A nanobody against a bacterial NIPSNAP domain-containing protein

The nanobody covers a surface of this bacterial NIPSNAP domain-containing protein where helices meet β-strands, with charged side chains surrounding aromatic and aliphatic ones. Every structure and binding effect described here comes from computation, not experiment.

Target: MDWGLHERKEGAMIVELRTYRLKAGCCEAFLEAFRAKSMPAHAEIGMKIAGPWVSLEEPDTFFFMRGFPDMESREPMKAKFYEGELWKRELEAQLMPMIVSYEVVLVEMREDGVKWT

Starting nanobody: QVQLQESGGGLVQPGGSLRLSCAASGSISSVNSVGWYRQAPGKQREPVAISTSDGTTNYAEPVKGRFTISRDNAQNKVYLQMNSLKPEDTAVYYCWLMKFRYDFLSWGQGTQVTVSS

Predicted complex (target, then binder):
């Protein structure tokens, strides 16, 4: 073998750092659906989630991370969720009206530095 | 990349009506959501009306019953019919569209709506 297995123990992954700003009073309802429906569906597809975390300073604002094994898998995995029946039949209509804005920052990150769910 | 251009704004008396139009440079039949946001002086942008891909519409409480969003997928246009206008509706109105799968968000340049006697 080679020397190394290498940097293969590195556990690098591609992570979306996501910030969501919601309509006033909507954060609890949004996160209820997020935890109950979005997170399990993400896990089933193989997307990792860390969070959600509610902002201590900005009302109705929360954060989470969505992790992928590599850049090539990101689009297909997101497609499985957003083209799936849960999103199309239920979550889009439920969640979109609550969102004022959101931001995504894409980074490379070590998997072992975050507690994934 | 889809470009958006709003039109139809202007000065109108309280109780009057305006119809905003948003022309897209590409197909809107495949996007997850289209909608209208507004920004009044000194305030953050806020959602006004959203149409999701399943045909569901949602409205901000201050405009519910007075505003109607619609879209024409054949002409790649989104409309906002605004009736019973109030001085509080004075703002720059922005059209937007989003494909969540790609975190693609496009905004128009905005059209000014002014409601005053």
């Amino acid at each position: 073998m080679d020397w190394g297995l290498h940097e293969r123990k590195e556990g690098a992954m591609i992570v979306e750092l996501r910030t969501y700003r919601l309509k006033a009073g909507c954060c609890e309802a949004f996160l209820e659906a997020f935890r109950a429906k979005s997170m399990p569906a993400h896990a089933e597809i193989g997307m990792k989630i860390a969070g959600p975390w509610v902002s201590l300073e900005e009302p109705d604002t929360f954060f989470f991370m969505r992790g992928f094994p590599d850049m090539e898998s990101r689009e297909p995995m997101k497609a499985k969720f957003y083209e799936g029946e849960l999103w199309k039949r239920e979550l889009e209509a439920q969640l979109m009206p609550m969102i004022v804005s959101y931001e995504v920052v894409l980074v490379e990150m070590r998997e072992d530095g975050v507690k994934w769910t | 990349q889809v470009q958006l251009q709003e039109s139809g704004g202007g000065l109108v008396q309280p109780g009057g009506s305006l119809r905003l139009s948003c022309a897209a440079s590409g197909s809107i039949s495949s996007v997850n959501s289209v909608g209208w946001y507004r920004q009044a002086p000194g305030k953050q942008r806020e959602p006004v009306a959203i149409s999701t891909s399943d045909g569901t519409t949602n409205y901000a409480e201050p405009v519910k019953g007075r505003f109607t969003i619609s879209r024409d997928n054949a002409q790649n246009k989104v409309y906002l019919q605004m009736n019973s206008l109030k001085p509080e509706d004075t703002a720059v109105y922005y059209c937007w569209l989003m494909k969540f799968r790609y975190d693609f968000l496009s905004w128009g340049q905005g059209t000014q709506v002014t409601v005053s006697s």

Residues are numbered sequentially along each chain, not by an antibody scheme. At the start, the binder's CDR2 lies across the target's helical E92, A93, M96 and P97. CDR3 reaches the target's helical stretch from R74 to W87, along with R18, Y102 and V104 on the strands. The binder's framework Y37 hydrogen-bonds to the backbone of target I99 and V100. Mutations are always in the binder, and each design is built on and compared with the reference, meaning the best design so far.

1. R101->T + Y102->P + D103->Y makes predicted binding much weaker. In CDR3, R101 forms salt bridges with target E75 and E83, binder Y102 rests against E75, and D103 pairs with target R18, R74 and K78. The variant has no reliable pose. Removing both charges is a plausible cause, but proline also constrains the loop, and the effects cannot be separated.

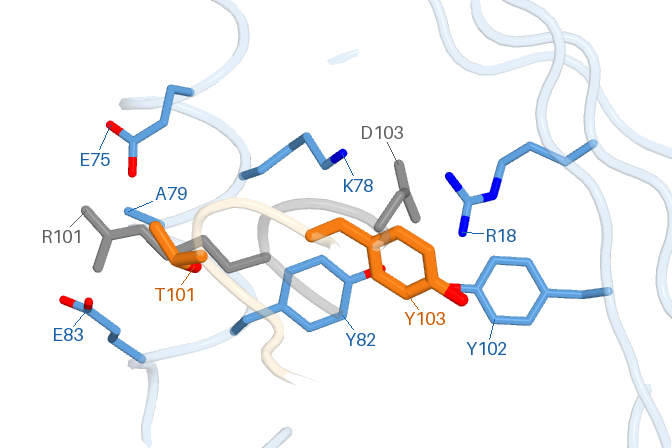
D103->Y and R101->T laid onto the earlier pose near target R18, E75, K78 and E83, with old side chains gray, new ones orange and target residues blue. These views use one predicted model apiece and draw its polar contacts as dashes; some don't hold up in repeat predictions, and the text doesn't count them.

2. With S33->A + M98->G, computed binding goes down sharply, and the complex can no longer be modelled with confidence. S33 in CDR1 only grazes target E92 and M96, while M98 in CDR3 lies against target Y102. Glycine removes that nonpolar contact and may loosen the loop, though the loss of the serine hydroxyl could matter too.

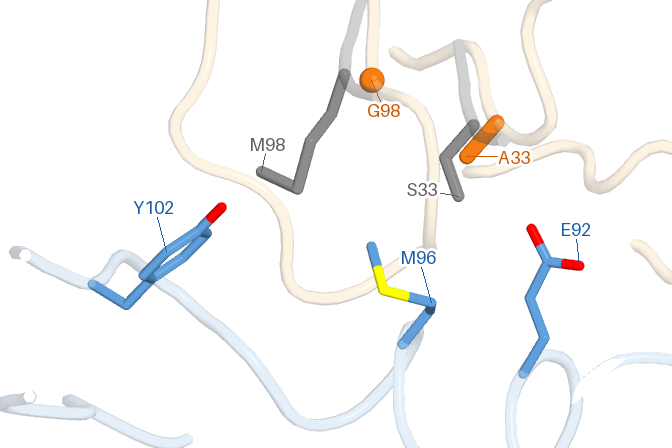
M98->G and S33->A laid onto the earlier pose, with target E92, M96 and Y102.

3. I50->M + R101->H + D103->Y gives a far lower predicted affinity and no dependable pose. I50 in CDR2 normally touches target P97. Histidine is shorter than arginine and mostly neutral, and tyrosine cannot replace a carboxylate, so the CDR3 salt bridges are again the likely casualty. The methionine's share is unknown.

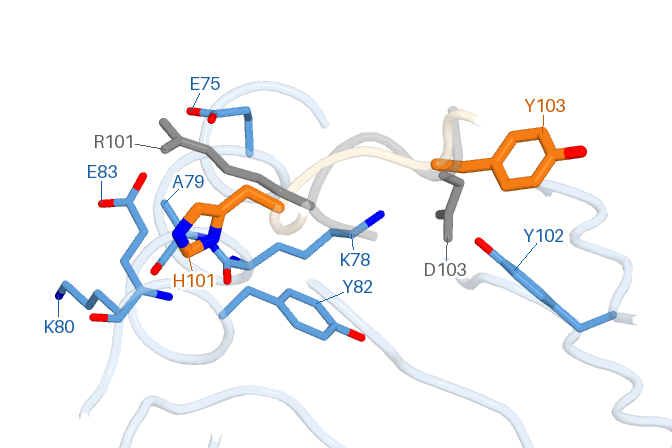
D103->Y and R101->H laid onto the earlier pose, near target E75, K78, Y82, E83 and Y102.

4. For N32->S + D103->M, predicted binding is much weaker, and the binder's placement becomes uncertain. N32 in CDR1 makes only glancing contact with target W87 and E92. D103 has more to lose, since methionine can supply neither its salt bridges nor its hydrogen bond to target Y102. That makes it the likelier cause, although it is not isolated here.

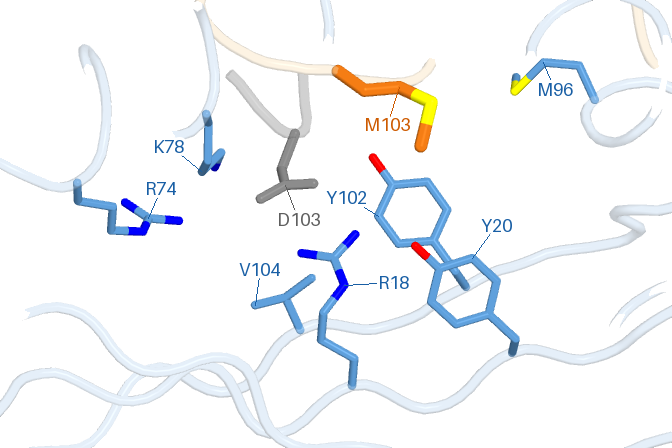
D103->M among target R18, R74, K78, Y102 and V104.

5. N58->V + F100->P raises predicted affinity, and this design becomes the reference. In CDR2, V58 keeps the asparagine's contact with target P97 and adds A93, a nonpolar patch suited to valine; binder T52 also reaches A93. In CDR3, P100 retains target Y82 and W87 but gives up the phenylalanine's contacts with M96, I99 and Y102. D103 also loses its hydrogen bond to target Y102. Better CDR2 packing or a stiffer CDR3 may outweigh these losses.

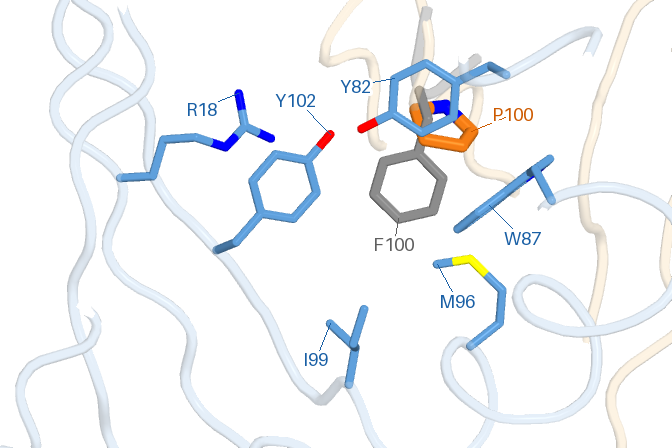
F100->P beside target Y82, W87, M96, I99 and Y102.

6. D54->G + M98->F sends computed binding up, and both mutations are carried forward. G54 in CDR2 skims target K88 and E92, where the aspartate skimmed only K88. F98 meets target M96 and Y102, as the methionine does in the reference, but a rigid ring may fill the space better. Elsewhere, binder W96 gains contact with target M96, binder Y102 returns to target E75, and D103 recovers its hydrogen bond. Neither mutation can take the credit alone.

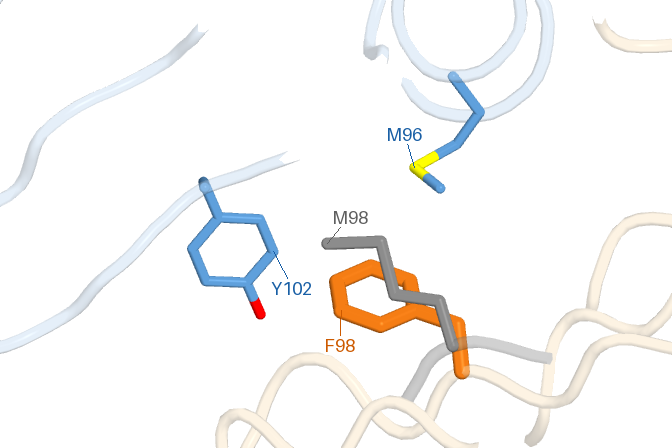
M98->F next to target M96 and Y102.

7. T57->L leaves predicted binding essentially unchanged. Neither side chain at this CDR2 position makes lasting contact with the target, which fits the result. The reference keeps its threonine.

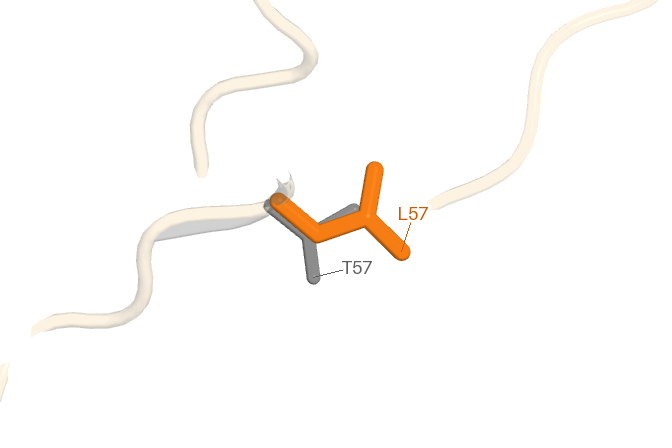
T57->L, with no target residue close enough to be drawn.

8. After T52->I, predicted affinity is lower. Isoleucine touches target E92 and A93 just as threonine does, but binder T56 loses A93 and D103 loses its hydrogen bond to target Y102. The larger, wholly nonpolar side chain may sit poorly beside the glutamate and nudge the binder out of position.

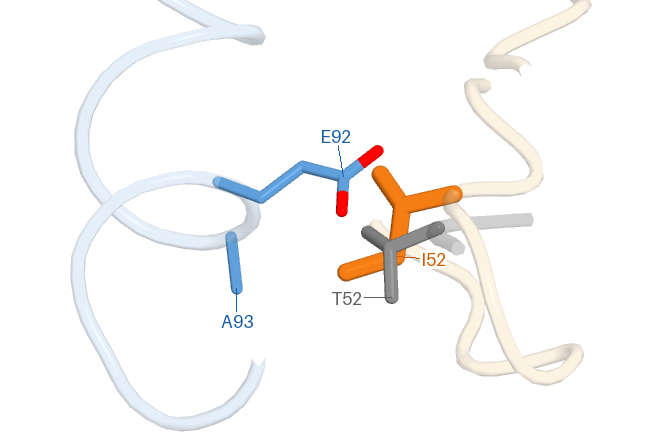
T52->I against target E92 and A93.

9. D103->F drives computed binding far down, leaving no trustworthy pose. This single mutation shows how much depends on the position. The aspartate sits among the positive charges of target R18, R74 and K78, and a phenyl ring offers them neither an opposite charge nor a conventional hydrogen bond. Relief from the nearby negative charge of target E16 evidently does not compensate.

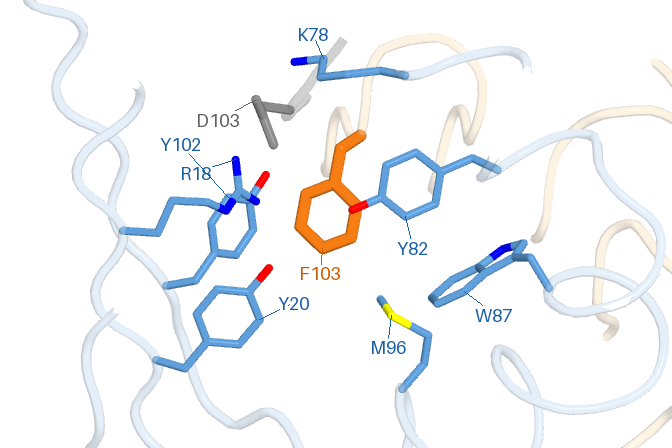
D103->F near target R18, K78, Y82 and Y102.

10. With I50->W + G54->Q, predicted binding is weaker. I50 touches both target M96 and P97 in the reference, whereas the larger tryptophan keeps only P97. Q54 makes firmer contact with target K88 than glycine does, and binder Y37 gains a hydrogen bond to the M96 backbone. However, the contact of T56 with target A93 and the D103 hydrogen bond both disappear. The indole may be shifting the binder, though the glutamine cannot be ruled out.

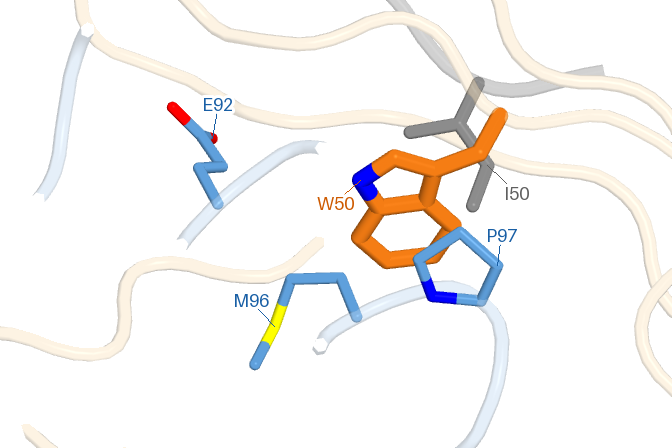
I50->W beside target E92, M96 and P97.

11. D103->Y on its own makes predicted affinity much lower. As with phenylalanine, no convincing complex emerges, so adding a hydroxyl to the ring does not replace the aspartate's salt bridges to target R18, R74 and K78. This mutation alone could account for designs 1 and 3, which therefore say little about their other mutations.

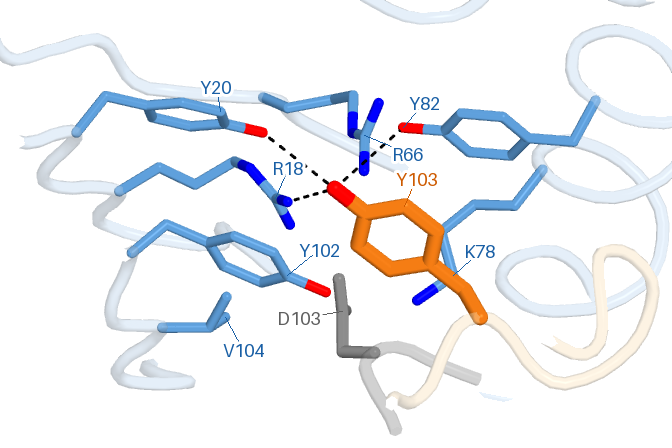
D103->Y near target R18, Y20, K78, Y102 and V104.

12. I50->V + P100->N + D103->L produces a large drop in computed binding, with no well-defined pose. Valine shortens the side chain facing target M96 and P97, and asparagine puts a polar group where proline meets target Y82 and W87. Either could hurt, but leucine's lack of charge at 103 is probably enough, given the other replacements there.

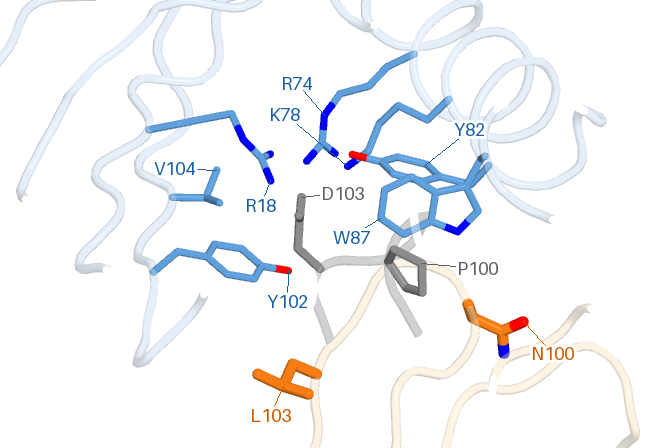
D103->L and P100->N laid onto the earlier pose, with target R18, R74, K78, Y82 and W87.

13. S33->F leaves predicted binding far weaker. In the reference, the serine hydrogen-bonds to target E92; with phenylalanine, the binder finds no credible position. The hydroxyl is gone, but the more serious problem may be fitting a large, rigid ring so close to the target helix.

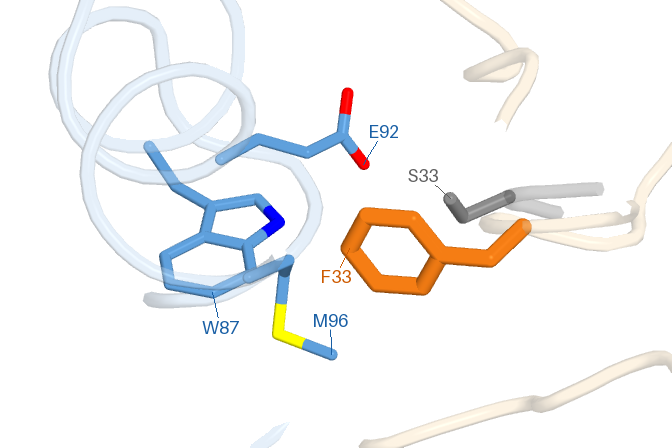
S33->F near target W87, E92 and M96.

14. Computed binding goes down with I50->L + S53->N + Y102->F. Leucine keeps target P97 but loses M96. S53 in CDR2 hydrogen-bonds to target E92 through both backbone and side chain, while asparagine makes no lasting contact, and binder T56 comes away from A93. Binder F102 still meets target E75, so the CDR2 mutations look the more costly.

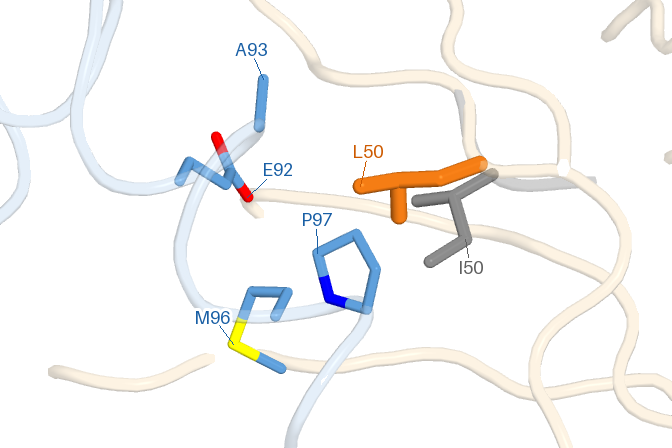
I50->L alongside target E92, A93, M96 and P97.

15. F104->Y makes predicted binding stronger and joins the reference. Neither ring at this CDR3 position has a persistent contact with the target, so the contacts do not explain the gain. The added hydroxyl might suit a solvent-facing site or help shape the loop.

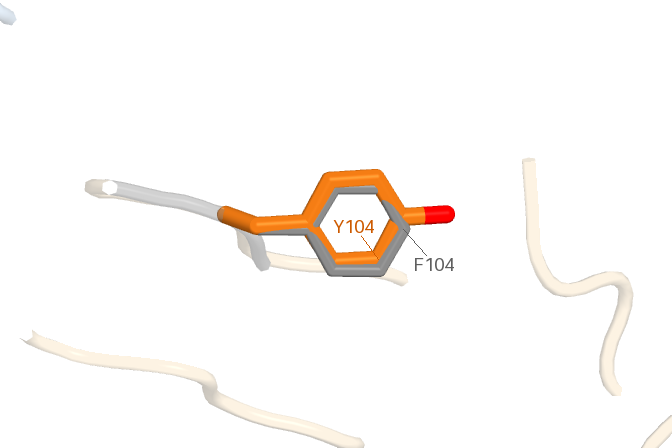
F104->Y, with no target residue near enough to show.

16. For V31->T + T57->L + L105->S, predicted affinity is higher, and all three are kept. These positions, in CDR1, CDR2 and CDR3 respectively, stay clear of the target before and after. Binder Y102 actually loses target E75, and D103 loses its salt bridge to R74, so the interface offers no explanation. Since T57->L was neutral earlier, the two polar replacements may be helping indirectly.

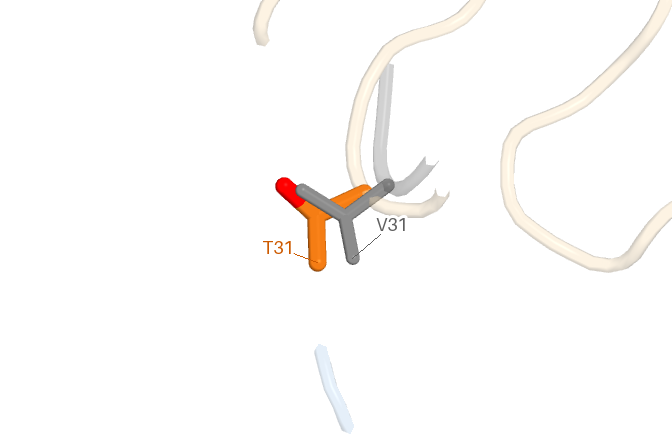
V31->T, with no target residue within drawing range.

17. With S33->T, computed binding goes up, giving a new reference. Threonine preserves the hydrogen bond to target E92 and also presses against that residue. Its extra methyl group seems to fill a little spare room without the crowding expected from phenylalanine.

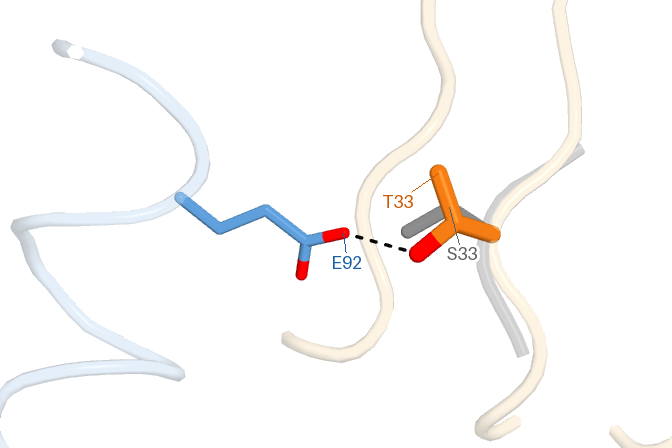
S33->T at target E92.

18. T33->L + G54->Y yields stronger predicted binding, and the pair is retained. Leucine gives up the hydrogen bond to target E92 but nestles against both E92 and M96, so a hydroxyl is not essential here. Where glycine only brushed K88 and E92, Y54 hydrogen-bonds to target E85 and lies against E85, K88 and R89. Tyrosine suits such a surface, its ring covering the aliphatic parts of long charged side chains while its hydroxyl meets a carboxylate. The two contributions are not separated.

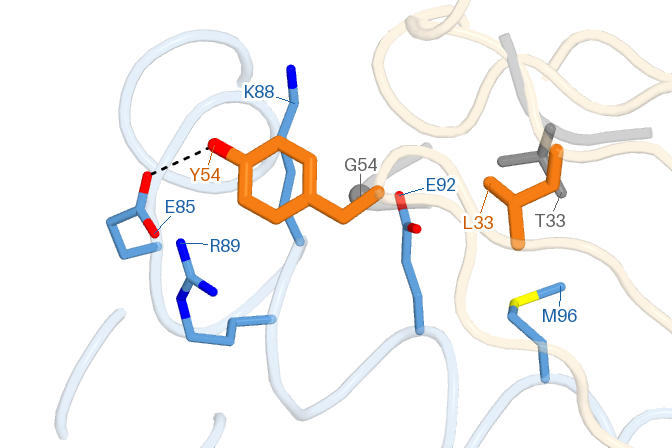
G54->Y and T33->L with target E85, K88, R89, E92 and M96.

19. L33->T + Y54->G + F98->W lowers predicted affinity greatly. The two reversions restore the hydrogen bond from position 33 to target E92 but surrender its contact with M96 and the tyrosine's hold on E85, K88 and R89. W98 keeps target M96 and Y102, adds W87 and E92, and hydrogen-bonds to Y102, while R101 gains a backbone hydrogen bond to target K78. Yet binder Y37 loses its hydrogen bond to target I99, binder P47 leaves K23, and I50 leaves P97. This is design 17 plus the tryptophan, and the size of the drop suggests that the indole adds to the cost of the reversions, perhaps by levering the framework away.

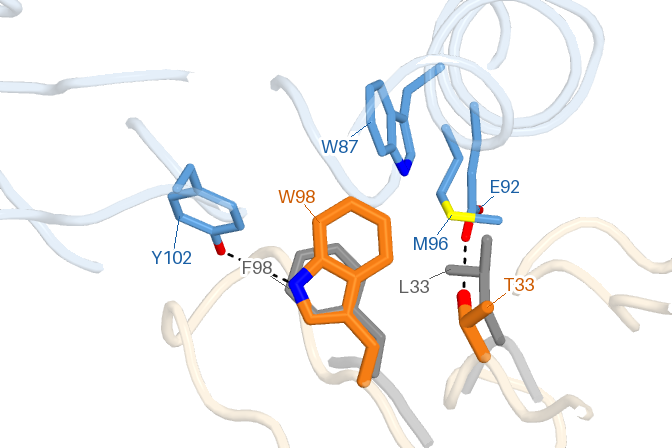
F98->W and L33->T near target W87, E92, M96 and Y102.

Design 18 is the best overall, with a confidently modelled interface and much stronger predicted binding than the starting nanobody. Relative to the start, it carries V31->T + S33->L + D54->Y + T57->L + N58->V + M98->F + F100->P + F104->Y + L105->S.

Final nanobody: QVQLQESGGGLVQPGGSLRLSCAASGSISSTNLVGWYRQAPGKQREPVAISTSYGTLVYAEPVKGRFTISRDNAQNKVYLQMNSLKPEDTAVYYCWLFKPRYDYSSWGQGTQVTVSS

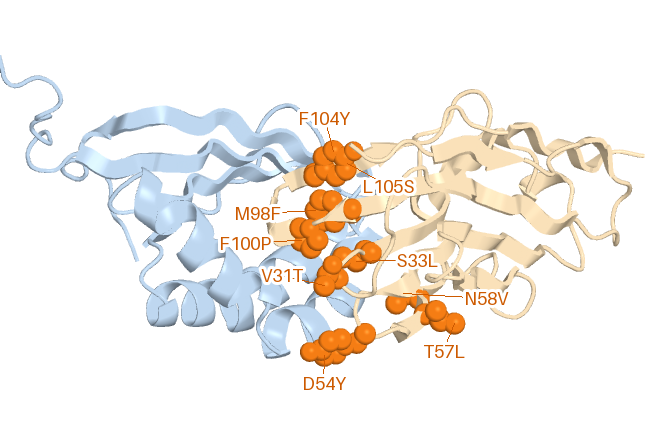
The whole final complex, with the target pale blue, the binder pale orange and the side chains that differ from the start as orange spheres.

The predictions favor, most clearly, keeping aspartate at binder position 103, where it pairs with target R18 and K78 and hydrogen-bonds to target Y102. Every replacement tried is uncharged and larger, and every design carrying one loses its pose. Binder R101 supplies the complementary charge for target E75 and E83, although it is never tested alone.

Around target A93, M96, P97 and Y102, the predictions favor nonpolar side chains of measured size: L33, I50, V58 and F98 on the binder, with P100 against target Y82 and W87. Target E92 is well served by the small hydroxyl-bearing T52 and S53, and the helix surface at E85, K88 and R89 by Y54. Several of these arrive in pairs, so the support is for the combination. Binder Y37 holds the target backbone at I99, while Y104 and the group T31, L57 and S105 improve computed binding without steady contact.

The mutations to avoid are those that remove the charge at 103, put phenylalanine at 33 or put isoleucine at 52. With less certainty, the predictions also disfavor tryptophan at 50 or 98, glycine at 98 and asparagine at 53. Extra bulk appears useful only where it leaves the rest of the interface seated.